Designing a minibinder for a Rieske-like protein

The target is a Rieske-like [2Fe-2S] domain-containing protein from Trebouxiaceae.

Target sequence: MLYKSGDSYFCSAPNSTAYQFPLSDARVHLRGGKPAIEVPFDGTVYDLQSGKVLEWCPKNNPLRFVLGSLKAKATQEDLQVFPAEVEDGAILVKFG

Starting binder sequence: GNLDDETYYFYVLLRVGPPKRYKIEIRRIGNEWYVIIKLENLSDEELSDAMDIAIEIARRLQQ

This is the structural model for those sequences.
Amino acid sequence: MLYKSGDSYFCSAPNSTAYQFPLSDARVHLRGGKPAIEVPFDGTVYDLQSGKVLEWCPKNNPLRFVLGSLKAKATQEDLQVFPAEVEDGAILVKFG
Amino acid sequence: GNLDDETYYFYVLLRVGPPKRYKIEIRRIGNEWYVIIKLENLSDEELSDAMDIAIEIARRLQQ
Repeated sequence: MLYKSGDSYFCSAPNSTAYQFPLSDARVHLRGGKPAIEVPFDGTVYDLQSGKVLEWCPKNNPLRFVLGSLKAKATQEDLQVFPAEVEDGAILVKFG
Repeated sequence: GNLDDETYYFYVLLRVGPPKRYKIEIRRIGNEWYVIIKLENLSDEELSDAMDIAIEIARRLQQ
């Protein structure tokens, strides 16, 4: 999954880690000037540079109370991210 | 050329937007693997789809 924030590109696995929700429907926002992504389904937030979980399945509405309760004791799983650069009119993603 | 360099080209059918075949490049330099996608004639959604397909192919090549 590719994301653009300002002049930078970010690349991750295509699905979220809690409920495997497609990140194509997710929105990028800034947290402290850094790009983050919120999963629309469960409200999980990742840092896009590191993939680290910033918020894990928060209970901030009635549906998410159920979804968060089901994941409350689960091991939190970071999003896999891949280094991405632009060079000579192409995106290069380091994989491996 | 470099003895440790290999380049693979694949034509993939994008799953978003109008039906398109797109050429992706996967390159191995030593022990490092790269997916390379040109920034031309693709929307953001198409570019992301091409990247997702390319990464899946790259995972299979590493096995």

Every structure and binding effect described here is predicted by computation, not measured.

The first round changes binder leucine 39 and isoleucine 55 to lysine. Leu39, in a loop, touches target Val86, Gly89, Ala90 and Ile91, while Ile55, on the helix, meets target Phe82 and Phe95. With these mutations in place, predicted binding falls sharply. No reliable complex emerges, probably because charged groups are costly to bury against nonpolar surfaces. The starting design remains the current lead.

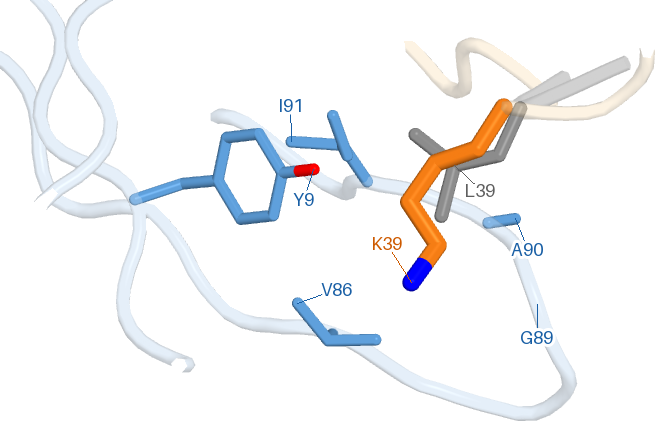
Leucine 39 to lysine near target Val86, Gly89 and Ile91, with the old side chain gray, the new one orange and target residues blue. Throughout, dashed lines are the polar contacts of just the one model drawn; a bond that most other predictions lack is treated as absent in the text.

Round two changes glutamate 32 to lysine, leucine 39 to lysine and arginine 59 to glutamate. Glu32 forms a salt bridge with target Lys94, Leu39 lies against target Ile91 and its neighbors, and Arg59 touches target Phe95 and hydrogen-bonds to Gln80. Predicted binding trails that of the current lead. Lys32 now faces a like charge, Lys39 loses Val86 and Ala90, and Glu59 only grazes Phe95. Each could contribute.

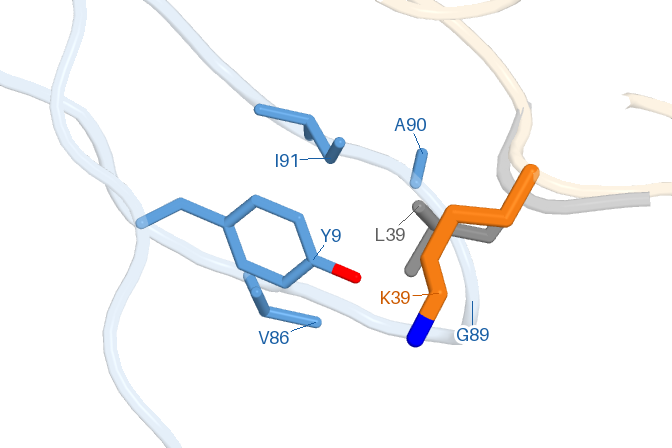
Leucine 39 to lysine beside target Gly89, Ala90 and Ile91.

Round three changes tryptophan 33 to tyrosine and isoleucine 37 to valine, both on the binder's third strand. Their backbones hydrogen-bond to target Phe95 and Ile91, respectively, and Trp33 also rests against Phe95. The pair is predicted to disfavor binding. The backbone bonds survive, but the smaller Tyr33 loses the packing contact, which may matter in this setting.

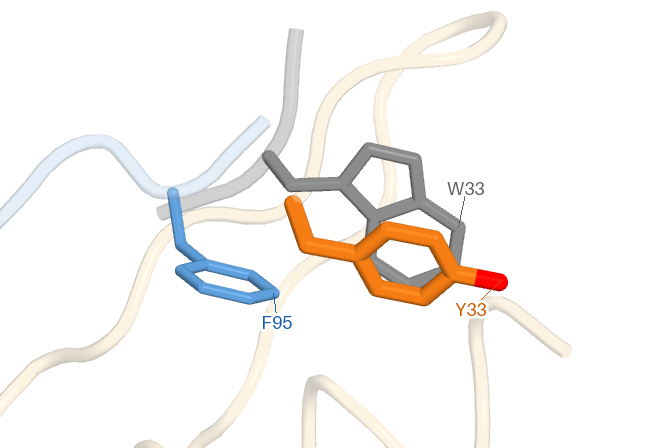
Tryptophan 33 to tyrosine beside target Phe95.

Round four repeats those two mutations and adds glutamate 32 to threonine and tyrosine 34 to tryptophan. Both Glu32 and Tyr34 touch target Lys94. This variant is expected to bind better and becomes the current lead. Thr32 gives up the salt bridge, but Trp34 spans target Leu92, Val93 and Lys94, and Tyr33 now reaches Phe95. Comparison with round three credits the added pair, plausibly through tryptophan's broader ring.

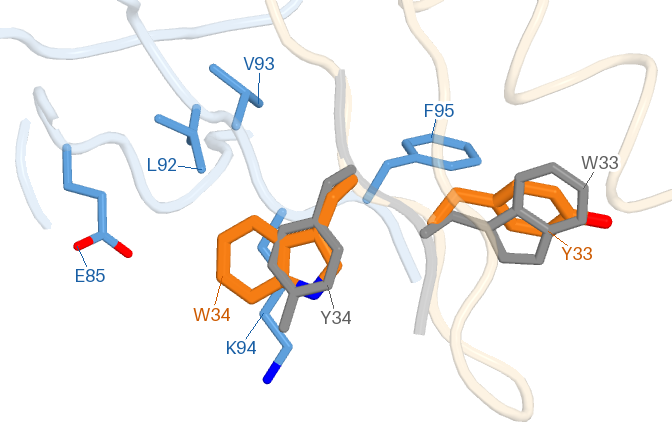
Tyrosine 34 to tryptophan and tryptophan 33 to tyrosine along target Leu92, Val93, Lys94 and Phe95.

Round five changes threonine 32 to serine, isoleucine 36 to methionine and alanine 58 to phenylalanine. The old residues touch target Lys94, Leu92 and Phe95, respectively. Computed binding drops steeply, and the lead stands. The model finds no dependable arrangement. Phe58 may crowd Phe95, and losing two beta-branched residues may loosen the strand.

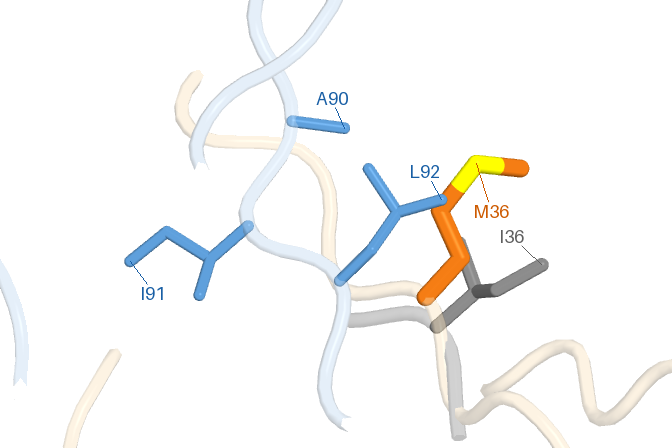
Isoleucine 36 to methionine near target Ala90, Ile91 and Leu92.

Round six changes tyrosine 22 to histidine and leucine 39 to methionine. Tyr22, on the second strand, has no lasting target contact, while Leu39 touches target Gly89, Ala90 and Ile91. Predicted binding surpasses that of the current lead, and both mutations are kept. Met39 retains those contacts and adds target Tyr9, suggesting that a longer, flexible nonpolar chain suits the site. His22 makes no steady contact, though it could act indirectly.

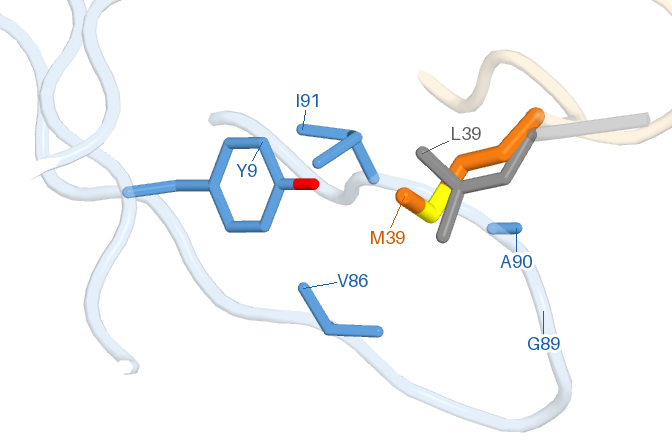
Leucine 39 to methionine among target Tyr9, Gly89, Ala90 and Ile91.

Round seven changes tryptophan 34 to phenylalanine, valine 37 to alanine and aspartate 52 to serine. Trp34 covers target Val93 and Lys94, Val37 pairs with target Ile91, and Asp52 hydrogen-bonds to the backbone of target Met1. The set strongly disfavors modelled binding. No trustworthy complex is available to inspect, but all three side chains shrink, and alanine supports a strand less well than valine.

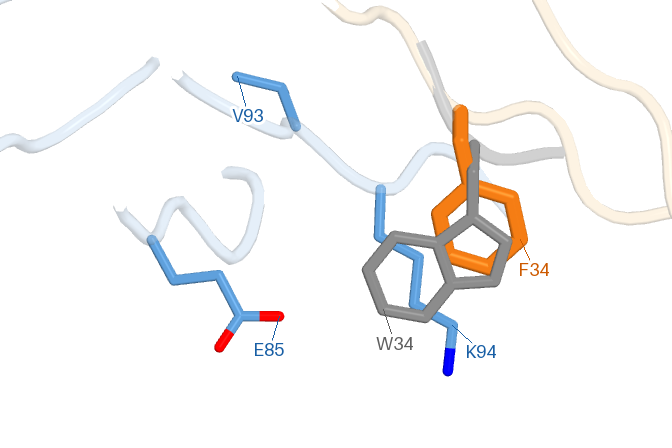
Tryptophan 34 to phenylalanine near target Val93 and Lys94.

Round eight changes tryptophan 34 to tyrosine, serine 48 to lysine and glutamine 62 to arginine. Trp34 lies over target Val93 and Lys94, while on the helix Ser48 hydrogen-bonds to the backbone of target Leu2 and Gln62 touches target Phe95. The variant is expected to bind much worse. Tyr34 trades Val93 for Leu92, Lys48 lacks the hydrogen bond, and binder Ile55 leaves target Phe82. Arg62 still meets Phe95. The helix may sit less well, but no single cause stands out.

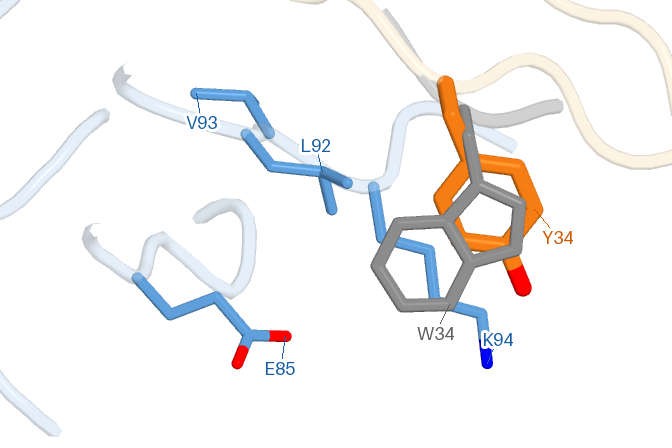
Tryptophan 34 to tyrosine beside target Leu92, Val93 and Lys94.

Round nine changes alanine 58 to valine, arginine 59 to asparagine and glutamine 62 to histidine. All three old residues touch target Phe95. With these in place, predicted binding falls sharply. Val58 keeps its contact, but Asn59 and His62 have no steady partners, and binder Tyr33 also loses Phe95. Enclosing that ring probably requires more reach at 59 and 62, or less bulk at 58.

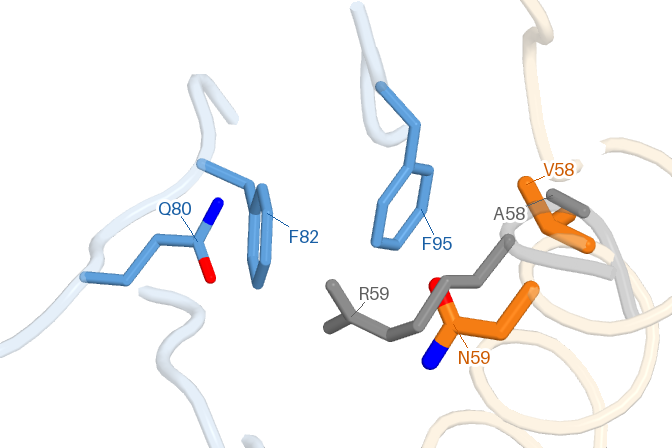
Arginine 59 to asparagine and alanine 58 to valine near target Gln80, Phe82 and Phe95.

Round ten changes tryptophan 34 to lysine, serine 48 to methionine and isoleucine 55 to leucine. Trp34 contacts target Val93 and Lys94, Ser48 bonds to target Leu2, and Ile55 meets target Phe82 and Phe95. Computed binding lags far behind that of the current lead. Lys34 touches only target Leu92, Met48 merely brushes Leu2, and Leu55 shifts to target Cys11 and Val93. Losing the aromatic ring and the hydrogen bond is a plausible cause.

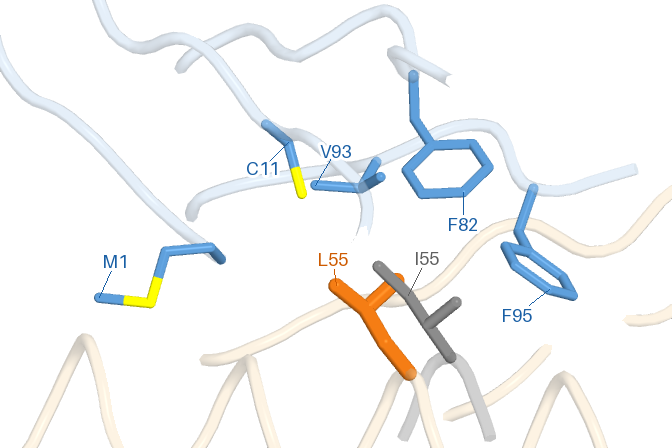
Isoleucine 55 to leucine among target Cys11, Phe82, Val93 and Phe95.

Round eleven changes serine 48 to lysine, isoleucine 55 to leucine and glutamine 62 to lysine, altering the helix's contacts with target Leu2, Phe82 and Phe95. The combination is predicted to favor binding and becomes the current lead. Lys48 hydrogen-bonds to the Leu2 backbone, Leu55 meets target Cys11 and Val93, and Lys62 adds a hydrogen bond to the backbone of target Gly96. Binder Asp44 also gains a salt bridge with target Lys4. Lys48 and Leu55 each appeared in a losing variant, so their value seems to depend on the accompanying residues.

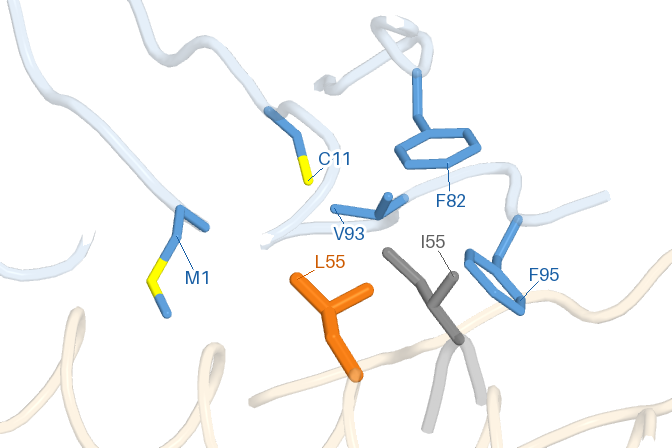
Isoleucine 55 to leucine near target Cys11, Val93 and Phe95.

Round twelve changes lysine 48 to isoleucine, methionine 51 to tryptophan, aspartate 52 to methionine and lysine 62 to leucine. Met51 nestles against target Leu2, Ile91 and Val93, and the other three hydrogen-bond to the target backbone at Leu2 or Gly96. The variant is expected to bind far worse. Its placement is unresolved, but the nonpolar side chains cannot make those bonds, and tryptophan may overfill the methionine site.

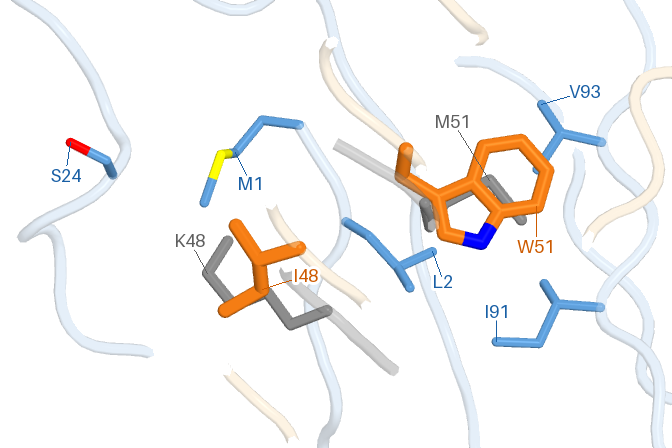
Methionine 51 to tryptophan and lysine 48 to isoleucine near target Leu2, Ile91 and Val93.

Round thirteen changes tyrosine 33 to tryptophan, tryptophan 34 to tyrosine, glutamate 40 to lysine and lysine 62 to arginine. Tyr33 and Lys62 touch target Phe95, Trp34 spans target Leu92 to Lys94, and Glu40 grazes target Gly89. Predicted binding stays about level, and the lead is unchanged. Tyr34 loses Val93, but Trp33 holds Phe95, Arg62 bonds to its backbone, and binder Leu55 now reaches it. Lys40 stays peripheral. Gains and losses may cancel.

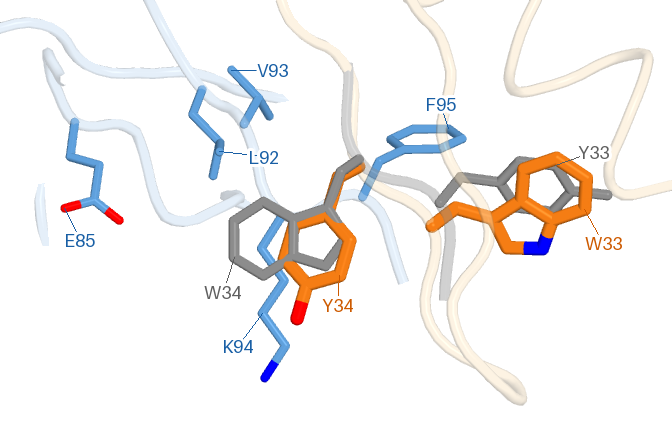
Tryptophan 34 to tyrosine and tyrosine 33 to tryptophan along target Leu92, Lys94 and Phe95.

Round fourteen changes tryptophan 34 to asparagine and lysine 48 to isoleucine. Trp34 covers target Leu92 to Lys94, and Lys48 bonds to the backbone of target Leu2. Modelled binding trails that of the current lead. Asn34 only skims the strand, and Ile48 touches Leu2 without a hydrogen bond. Either loss could explain the decline.

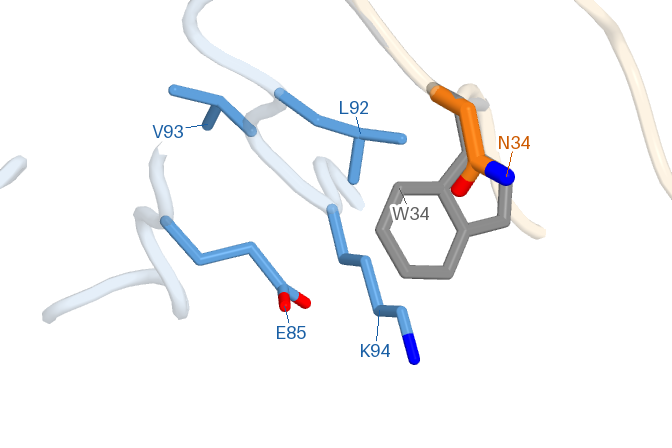
Tryptophan 34 to asparagine beside target Leu92, Val93 and Lys94.

Round fifteen changes tyrosine 33 to glutamate, isoleucine 36 to methionine, leucine 47 to tryptophan and lysine 62 to arginine. Tyr33 and Lys62 flank target Phe95, Ile36 touches target Leu92, and helix residue Leu47 meets target Tyr9 and Ile91. Together the mutations heavily disfavor predicted binding. No convincing complex forms. Since round thirteen tolerated Arg62, likelier causes are the charge at 33, the bulk at 47 or the lost branching at 36.

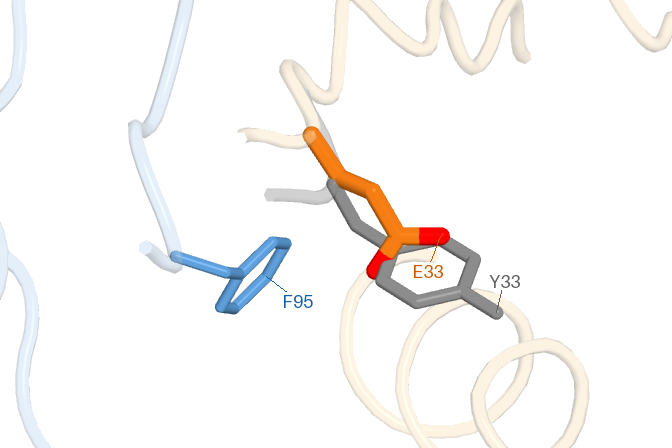
Tyrosine 33 to glutamate near target Phe95.

Round sixteen changes threonine 32 to lysine, tryptophan 34 to tyrosine, valine 37 to isoleucine and methionine 39 to lysine. Thr32 and Trp34 touch target Lys94, Val37 pairs with target Ile91, and Met39 contacts target Tyr9, Val86 and Gly89 to Ile91. The variant is expected to bind worse. Backbone pairing persists, but Tyr34 touches only Lys94, Lys39 retains only Gly89 and Ile91, and Lys32 sits beside another lysine. Reduced nonpolar coverage probably contributes.

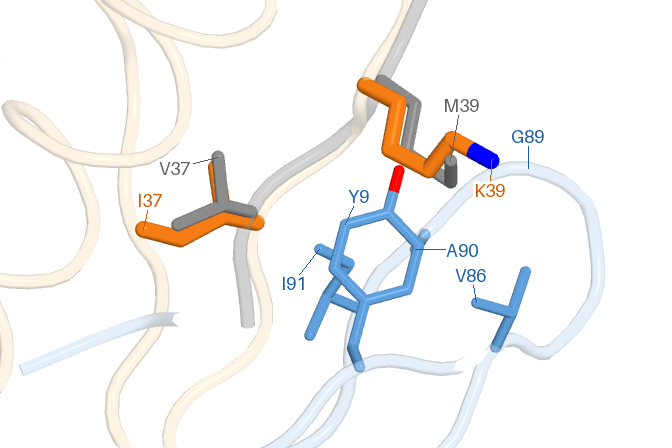
Methionine 39 to lysine and valine 37 to isoleucine near target Tyr9, Val86, Gly89 and Ile91.

The best design is the round-eleven lead, which carries the mutations of rounds four, six and eleven and is predicted to bind far better than the start.

Its sequence is: GNLDDETYYFYVLLRVGPPKRHKIEIRRIGNTYWVIVKMENLSDEELKDAMDIALEIARRLKQ

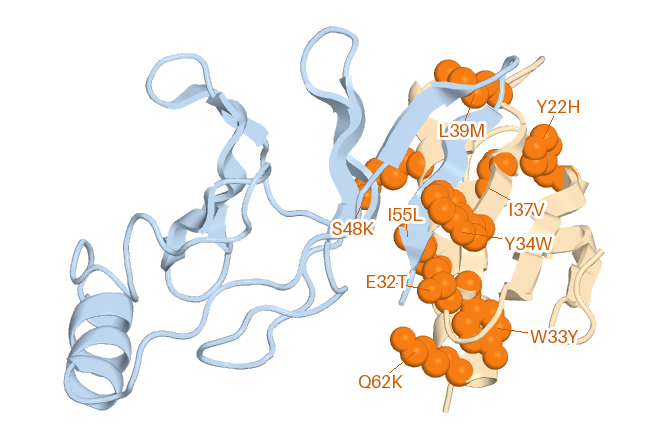
The final complex, with the target pale blue, the binder pale orange and side chains that differ from the start as orange spheres.

The predictions favor a binder whose backbone at positions 33, 35, 37 and 39 pairs with target Phe95, Val93, Ile91 and Gly89. They favor aromatic residues at 33 and 34, branched ones at 36 and 37, and methionine at 39. On the helix, medium-sized nonpolar residues at 47, 51 and 55 cover target Tyr9, Ile91 and Val93, while a small residue at 58 and long chains at 59 and 62 surround Phe95. Aspartate at 44 complements target Lys4, and polar side chains at 48, 52 and 62 bond to the target backbone near its ends.

Although no mutation was tested alone, the predictions argue against charge at 33, 34, 39 or 55, lysine at 32, bulky rings at 47, 51 or 58, and nonpolar replacements for the helix's hydrogen-bonding residues.